The surface covered by the binder lay on a DUF3168 domain-containing protein from Enterococcaceae. It consisted of β-strands and their neighbouring loops, with aromatic and aliphatic side chains interspersed among charged and polar ones. The binder was a 65-residue minibinder built on two helices. All structures and binding effects described here were computed, and however plausible, none was measured.

Target sequence: MKDKLSEVYDSLIRNEYISSTTKITESDEYRIKFYEYPSTGDKAGPMITIRPLKAQNDAYHGSDKELSIQFWYQIDVEGTYRTTIKQIQSEIKKEMKKMGFAQSDGGLDEYFSDTKRYVDARRYTGNTTIYDTEY

Starting binder sequence: NKLSFEEYKKIYQAYSKLVVELYQEAEETGDEEVRQLFKEADRQLNKAYHGYRVQYWLEQQAKNQ

The two are predicted to dock like this:
Amino acid sequence: MKDKLSEVYDSLIRNEYISSTTKITESDEYRIKFYEYPSTGDKAGPMITIRPLKAQNDAYHGSDKELSIQFWYQIDVEGTYRTTIKQIQSEIKKEMKKMGFAQSDGGLDEYFSDTKRYVDARRYTGNTTIYDTEY
Amino acid sequence: NKLSFEEYKKIYQAYSKLVVELYQEAEETGDEEVRQLFKEADRQLNKAYHGYRVQYWLEQQAKNQ
């Protein structure tokens, strides 16, 4: 069974701009992590964190009209160059839209002077049908 | 003046739960007062997230001296 979080990750690394800007030098890994970015993680370039805020299965609620599972993710892009951070999140939005997610309310778009880092954090919500949960 | 890493983390965890609950209620009811509560809780969540991340990095730097 393929979980949705892994599907999001895979979609992001298939995007050439996202993958090339987050690829860790001399590694098979990317600066793209689930839940939180670890303190031991690579910090040499843009960093992405994919954090599920909610995943609910409403399919068994007893209503035929609720044949879907709701997903709500926050995807943070953090780094030292504003234009790069904004472009990465723009590409993430395109990939999320292909997966059926729309940007929802909330998130963050700020510069943190204490660390000299930009953060563009956006939230994406989507549903899957009961057919999608079978695979 | 500033909170510790652990203090920010606790605030972040509390607001993370609240934000999810308020967002869901606002979407289900359409209640504008609830939506404003969500927006304020979301602001506090992001403020705590900033403090949590910043304070963590600063404490790691102090350990490496």
């Amino acid at each position: 069974m393929k979980d949705k979080l892994s599907e999001v990750y895979d979609s992001l690394i298939r995007n050439e701009y996202i993958s090339s800007t987050t690829k860790i030098t001399e590694s098979d890994e990317y600066r793209i992590k689930f839940y939180e970015y670890p303190s031991t993680g690579d910090k040499a370039g843009p960093m992405i964190t994919i954090r599920p805020l909610k995943a609910q299965n409403d399919a068994y609620h007893g209503s035929d009209k609720e044949l879907s599972i709701q997903f709500w993710y926050q995807i943070d892009v953090e780094g030292t160059y504003r234009t790069t951070i904004k472009q990465i999140q723009s590409e993430i939005k395109k990939e999320m839209k292909k997966m059926g997610f729309a940007q929802s309310d909330g998130g963050l778009d700020e510069y943190f002077s204490d660390t000299k880092r930009y953060v563009d954090a956006r939230r994406y919500t989507g549903n899957t049908t009961i057919y999608d949960t079978e695979y | 003046n500033k909170l510790s890493f652990e203090e920010y983390k606790k605030i972040y965890q509390a607001y993370s739960k609240l934000v999810v609950e308020l967002y869901q209620e606002a979407e289900e009811t359409g209640d504008e007062e609830v939506r404003q509560l969500f927006k304020e809780a979301d602001r506090q969540l992001n403020k705590a997230y900033h403090g949590y991340r910043v304070q963590y990095w600063l404490e790691q730097q102090a350990k490496n001296q």

Each mutant was made from, and compared with, the best design up to that point, called the parent sequence. The first parent sequence could not be placed on the target with confidence.

## Mutant 1: Glu28Ala

Glu28, in the binder's first helix, had no assignable contacts because the complex was unsettled. The predicted affinity conferred by Glu28Ala was about equal to that of the parent sequence. Removing the acidic side chain left the binder's placement uncertain, and the mutation was not kept.

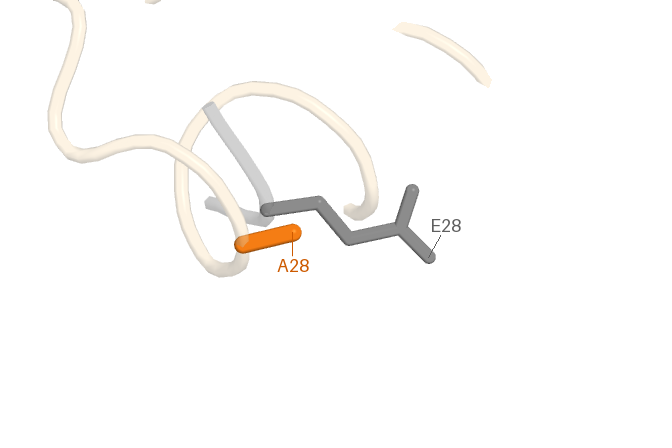
Glu28Ala, with no target residue near enough to draw; close-ups show the old side chain in gray, the new one in orange and target residues in blue. Dashes in these pictures mark polar contacts in a single prediction; the description keeps to bonds found in a majority of the models.

## Mutant 2: His50Tyr

His50, in the binder's second helix, likewise had no known partners. Taken on its own, His50Tyr appeared neutral for predicted binding. The mutant still lacked a reliable docking position, so the larger ring could not be judged against any particular surface. The parent sequence stood.

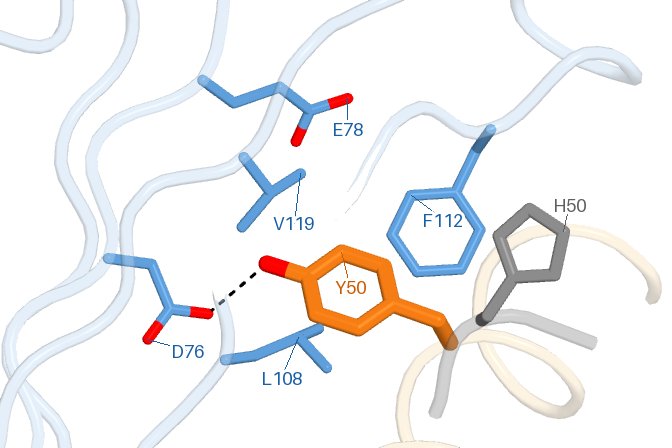
His50Tyr with target residues Asp76, Glu78, Leu108, Phe112 and Val119.

## Mutant 3: Lys17Pro and Tyr23Gln

Lys17 and Tyr23 both sat in the first helix, still without defined contacts. Together, Lys17Pro and Tyr23Gln gave a predicted improvement on the parent sequence.

The binder now took up a defined position, with Gln23 hydrogen bonding to target Ser104 and Arg123. A flexible amide may have suited these polar partners better than a bulky ring. Pro17 made no lasting contact, though proline can bend a helix and could have acted indirectly. Neither mutation could be credited alone, and both entered the parent sequence.

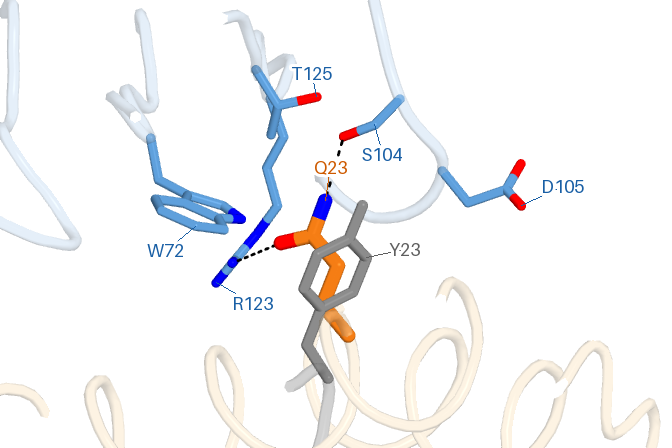
Tyr23Gln with target residues Trp72, Ser104, Asp105, Arg123 and Thr125.

## Mutant 4: Phe38Leu

Phe38, in the second helix, rested against target Asp105, Gly106 and Arg123. When Phe38Leu was introduced into the parent sequence, predicted binding was greatly weakened.

The complex lost its defined arrangement. Glycine leaves the backbone exposed, and a flat ring can lie over it while also meeting an arginine side chain. The smaller, branched leucine probably covered this patch poorly. Phe38 stayed.

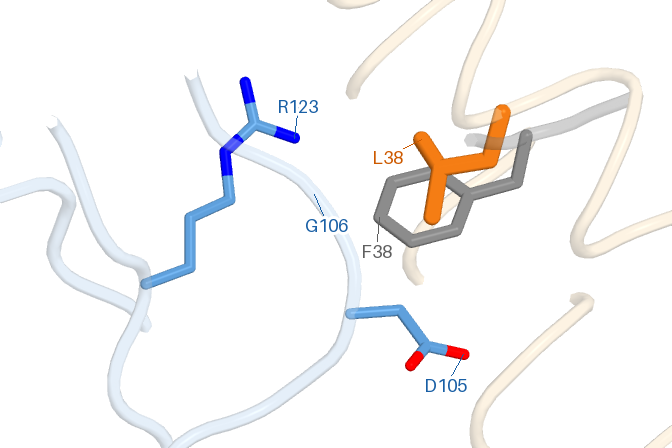
Phe38Leu with target residues Asp105, Gly106 and Arg123.

## Mutant 5: Asn46His

Asn46, midway along the second helix, hydrogen bonded to target Gln74 and lay against target Leu108. It seemed that Asn46His left predicted affinity far lower.

Once again, the binder could not be reliably positioned. Histidine can form hydrogen bonds, but its rigid, polar ring may have fitted badly between those two target residues. The mutation was discarded.

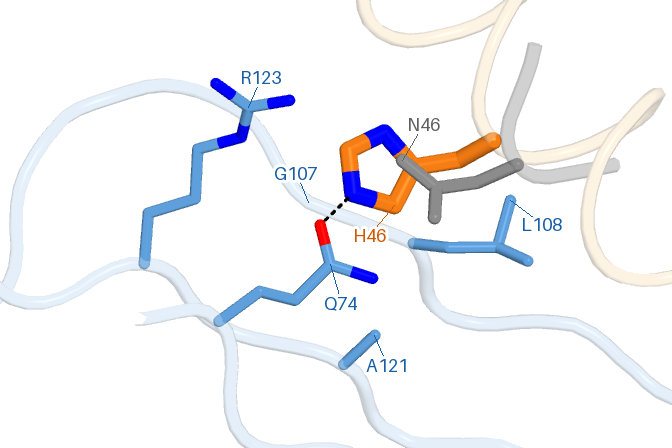
Asn46His with target residues Gln74, Gly107, Leu108, Ala121 and Arg123.

## Mutant 6: Asn46Leu

The parent sequence still had Asn46 bonded to target Gln74 and touching target Leu108. The predicted affinity conferred by Asn46Leu far exceeded that of the parent sequence.

Leu46 nestled against target Gln74, Gly107 and Leu108. Its position no longer supplied a hydrogen bond, and binder Gln24 also lost one to target Lys54. Leucine is close to asparagine in size but nonpolar, and it favors helices. Considered alongside the histidine result, this suggested a site that rewarded a compact hydrophobic side chain more than a polar one. Leu46 was carried forward.

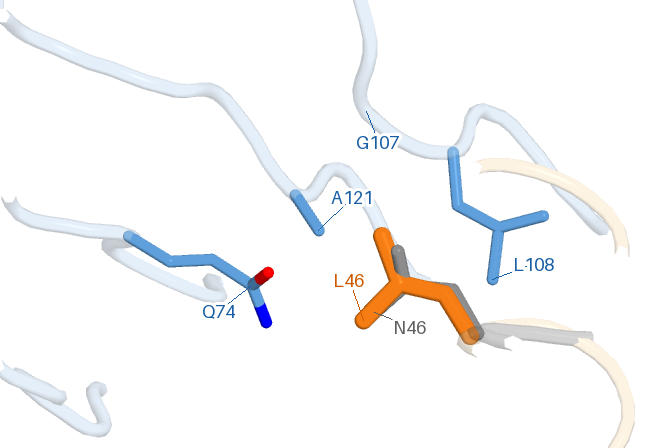
Asn46Leu with target residues Gln74, Gly107, Leu108 and Ala121.

## Mutant 7: Lys39Ile

Lys39, in the second helix, leaned on target Asp105. By itself, Lys39Ile appeared to disfavor binding in the prediction.

Ile39 touched the same residue, and binder Lys47 gained contact with target Phe112, so the contacts did not explain the decline. Possibly a positive charge near the aspartate helped even without a salt bridge. Lys39 was retained.

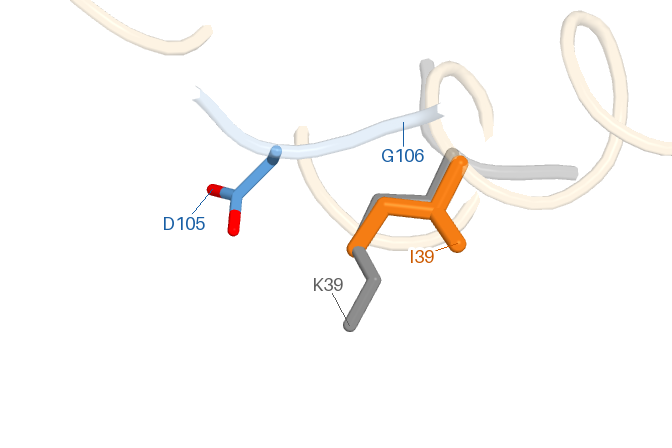
Lys39Ile with target residues Asp105 and Gly106.

## Mutant 8: Phe38Leu

In the parent sequence containing Leu46, Phe38 still covered target Asp105, Gly106 and Arg123. Here Phe38Leu amounted to a large predicted regression.

No dependable complex emerged. The gain at binder position 46 evidently could not make up for the missing ring, which supported the idea that Phe38 was an anchor. The parent sequence was unchanged.

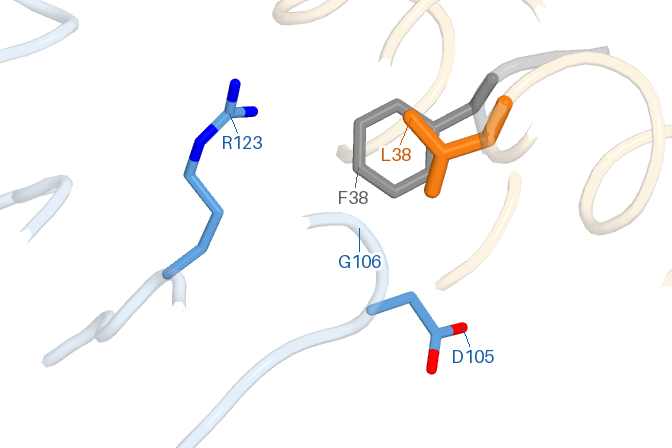
Phe38Leu with target residues Asp105, Gly106 and Arg123.

## Mutant 9: His50Tyr

With the binder docked, His50 hydrogen bonded to target Asp76 and touched target Phe112 and Val119. When His50Tyr was introduced into this parent sequence, predicted binding improved.

Tyr50 preserved those interactions and also pressed against Asp76. Elsewhere, binder Gln24 regained its hydrogen bond to target Lys54, while binder Tyr56 left target Ser39. Tyrosine probably suited this mixed patch by offering a larger ring to the hydrophobic residues and a hydroxyl to the carboxylate. The same mutation had made no difference in mutant 2, presumably because its benefit required a settled interface. Tyr50 joined the parent sequence.

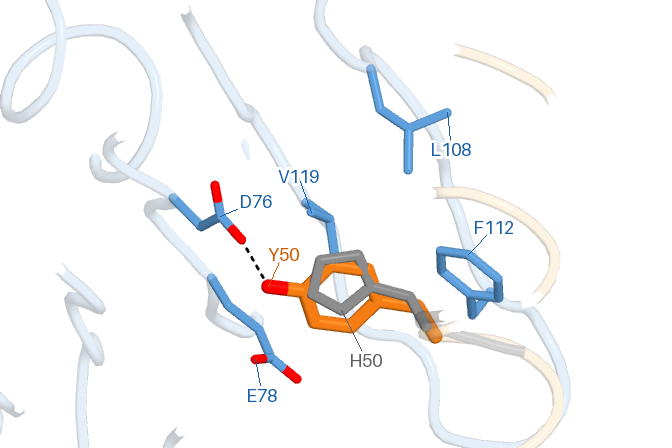
His50Tyr with target residues Asp76, Glu78, Leu108, Phe112 and Val119.

## Mutant 10: Leu45Met and Val54Ile

In the second helix, Leu45 had no persistent target partner, whereas Val54 sat against target Phe112 and Thr115. It seemed that Leu45Met with Val54Ile left predicted affinity much lower.

Met45 also stayed off the target, and Ile54 kept valine's partners. The second helix gained contacts with target Ser39, Gly106 and Leu108, but the first helix lost the links from Lys9 to target Glu36, Val20 to target Trp72 and Gln23 to target Ser104. The helices may have shifted on the surface, although neither mutation could be singled out as the cause. Both were dropped.

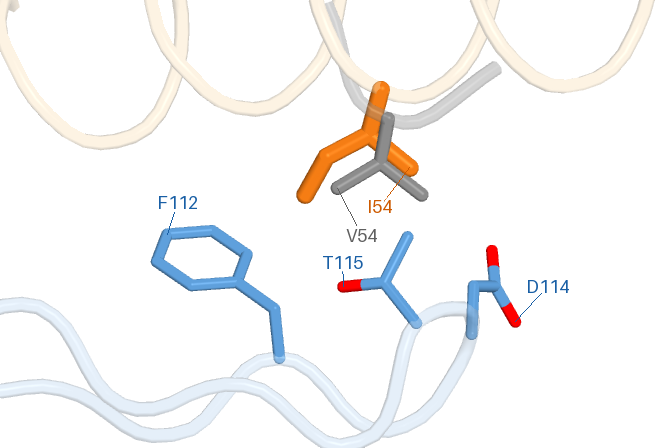
Val54Ile with target residues Phe112, Asp114 and Thr115.

## Mutant 11: Gln23Lys and Arg43Val

Gln23 lay against target Trp72 and hydrogen bonded to target Ser104 and Arg123. Arg43, in the second helix, only grazed target Gly107 and Leu108. The affinity predicted for Gln23Lys with Arg43Val trailed that of the parent sequence by a wide margin.

The binder's position became uncertain. Lysine cannot accept a hydrogen bond from Arg123 and would bring like charges together, while valine is a poor helix former. Either could have contributed, and neither was kept.

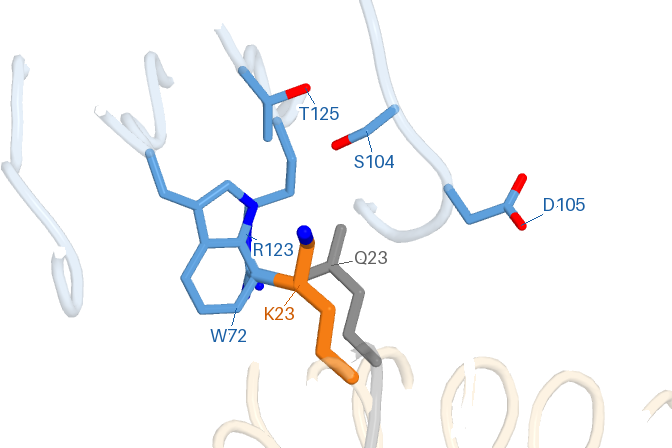
Gln23Lys with target residues Trp72, Ser104, Asp105, Arg123 and Thr125.

## Mutant 12: Gln24Lys and Val54Ile

Gln24, in the first helix, hydrogen bonded to target Lys54 and Gln56 and touched target Trp72. Binder Val54 contacted target Phe112 and Thr115. Taken together, Gln24Lys and Val54Ile appeared neutral for predicted binding.

Lys24 kept the tryptophan contact but not the hydrogen bonds, and Ile54 kept valine's partners. New contacts may have compensated: binder Pro17 met target Gln56, Val20 met target Ala55, and Glu21 hydrogen bonded to the backbone of Gln56. Since Ile54 was tolerated here, suspicion in mutant 10 shifted toward Met45 or that particular pairing. The parent sequence stood.

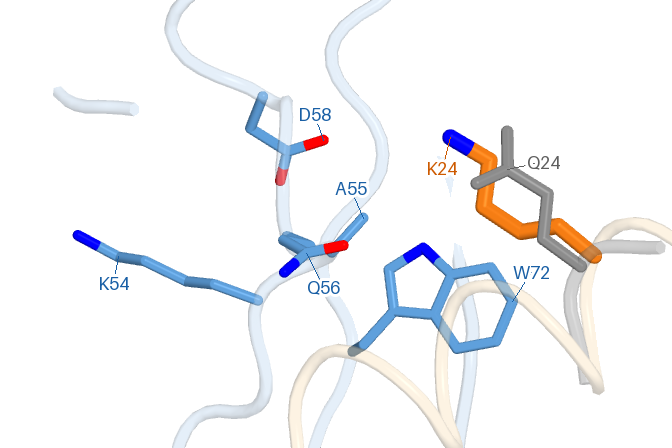
Gln24Lys with target residues Lys54, Ala55, Gln56, Asp58 and Trp72.

## Mutant 13: Asp42Tyr and Val54Thr

Asp42, in the second helix, formed a salt bridge with target Arg123 and a hydrogen bond to the backbone of target Gly107. Val54 lay on target Phe112 and Thr115. Asp42Tyr with Val54Thr marked a predicted regression from the parent sequence.

Tyr42 hydrogen bonded to target Gln74 and spread over it, Gly106, Gly107 and Arg123, but gave up both of aspartate's bonds. The more polar Thr54 retained only Thr115. The second helix gained other contacts, including a salt bridge from Arg43 to target Glu110, while the first helix suffered the same losses as in mutant 10. The missing charge or the lost hydrophobic contact could have been responsible. Neither mutation was adopted.

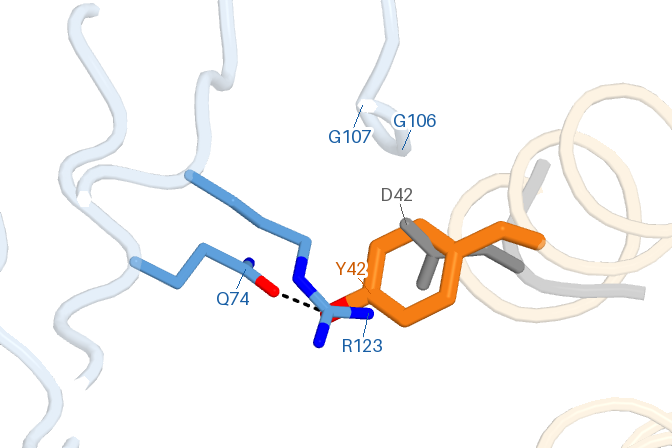
Asp42Tyr with target residues Gln74, Gly106, Gly107 and Arg123.

## Mutant 14: Glu27Phe

Glu27, late in the first helix, just brushed target Trp72 and Ser104. When Glu27Phe was introduced into the parent sequence, predicted binding was essentially unchanged.

Phe27 found no stable partner despite the nearby tryptophan. The position was probably too peripheral for a ring to be buried, and Glu27 remained.

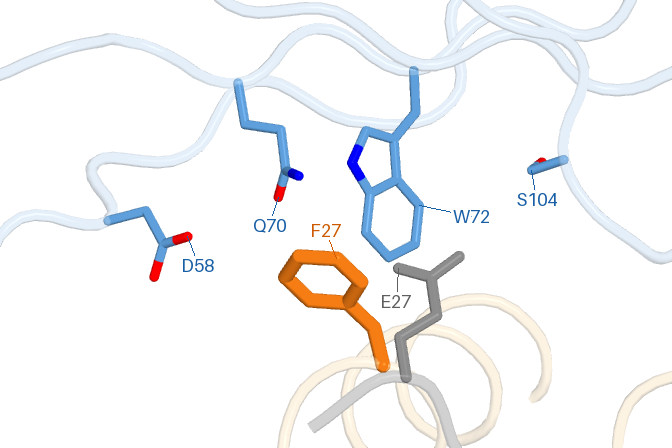
Glu27Phe with target residues Asp58, Gln70, Trp72 and Ser104.

## Mutant 15: Arg35Leu and Phe38Leu

Arg35, early in the second helix, formed a salt bridge with target Asp105, beside the contacts of Phe38 with target Asp105, Gly106 and Arg123. It seemed that Arg35Leu with Phe38Leu left predicted affinity far lower.

Neither leucine held a consistent contact. Binder Gln23 lost its hydrogen bonds to target Ser104 and Arg123, and Asp42 lost its bond to target Gly107. Binder Lys39 took over the salt bridge to Asp105, Gln24 bonded to target Gln70 and Lys47 reached target Leu108, evidently without making up the loss. Phe38Leu alone had been severely damaging in earlier parent sequences, so the cost of Arg35Leu remained unknown. Both were set aside.

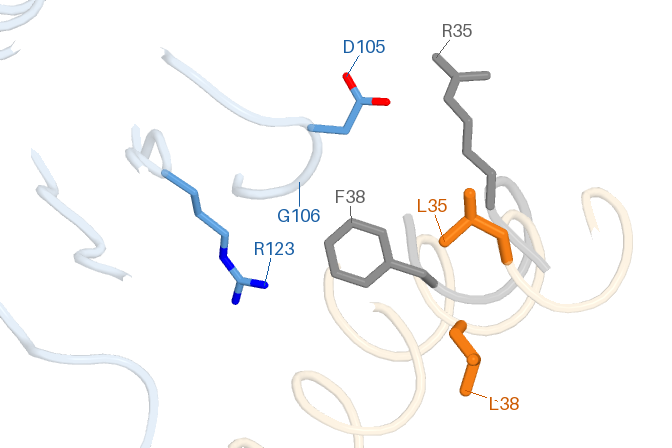
Phe38Leu and Arg35Leu with target residues Asp105, Gly106 and Arg123.

## Mutant 16: Asp42Gln and Leu58Phe

Asp42 paired with target Arg123 and the backbone of target Gly107, while Leu58, late in the second helix, touched target Thr115. The predicted affinity conferred by Asp42Gln with Leu58Phe fell far short of that of the parent sequence.

Gln42 hydrogen bonded to target Gln74, Arg123 and the Gly106 backbone, and lay against the latter two residues. Phe58 kept the threonine contact. As in mutant 13, a neutral residue at position 42 touched more of the target yet accompanied a poorer prediction. This suggested that the charge mattered, although neither substitution there was tested alone. The mutations were not kept.

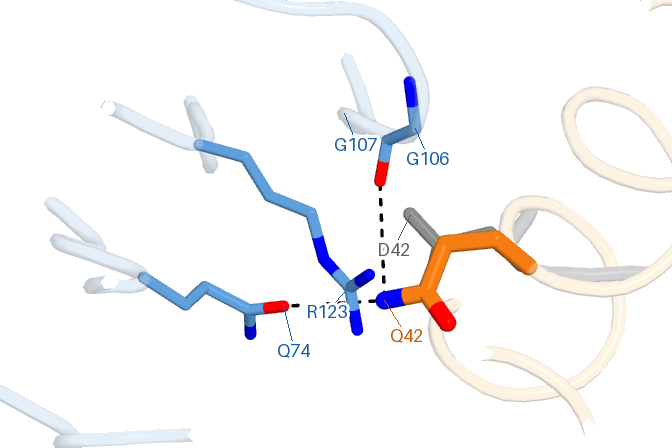
Asp42Gln with target residues Gln74, Gly106, Gly107 and Arg123.

## What the predictions favored

The best design was mutant 9, carrying Lys17Pro, Tyr23Gln, Asn46Leu and His50Tyr. Its predicted binding was far better than that of the starting design, and its interface was modelled with confidence.

Final binder sequence: NKLSFEEYKKIYQAYSPLVVELQQEAEETGDEEVRQLFKEADRQLLKAYYGYRVQYWLEQQAKNQ

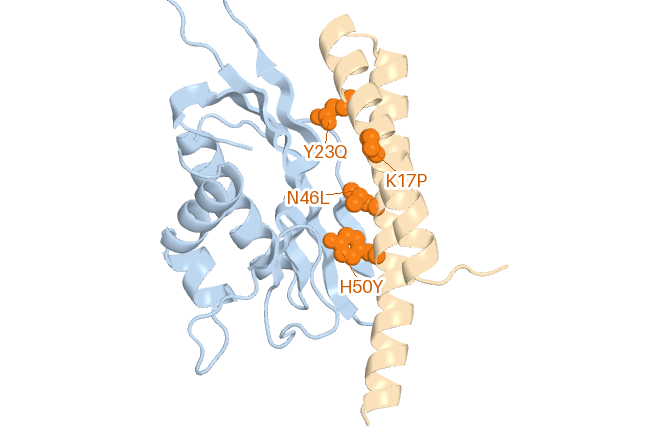
The whole final complex, with the target in pale blue, the binder in pale orange and the side chains that differ from the start as orange spheres.

The clearest preferences lay along the binder's second helix. The predictions favored a flat aromatic ring at position 38 over target Gly106 and Arg123, a compact hydrophobic leucine at 46 beside target Leu108, and tyrosine at 50 spanning target Asp76, Phe112 and Val119.

Evidence from paired mutations more tentatively favored a neutral amide at binder position 23 and an aspartate at 42, both engaging target Arg123, and a branched hydrophobic residue at 54 against target Phe112. Binder Arg35 and Lys39 placed positive charge near target Asp105. Other modelled contacts were never tested directly: binder Val20 against target Leu53, Lys54 and Trp72, binder Trp57 against target Tyr37, Ser39, Lys43 and Met47, and salt bridges from binder Lys9, Lys47 and Arg53 to target Glu36, Glu110 and Glu78, respectively.

The predictions disfavored leucine at binder position 38, histidine at 46 and isoleucine at 39. Less certainly, they argued against a positive charge at 23 or the loss of the negative charge at 42, even in exchange for additional contacts.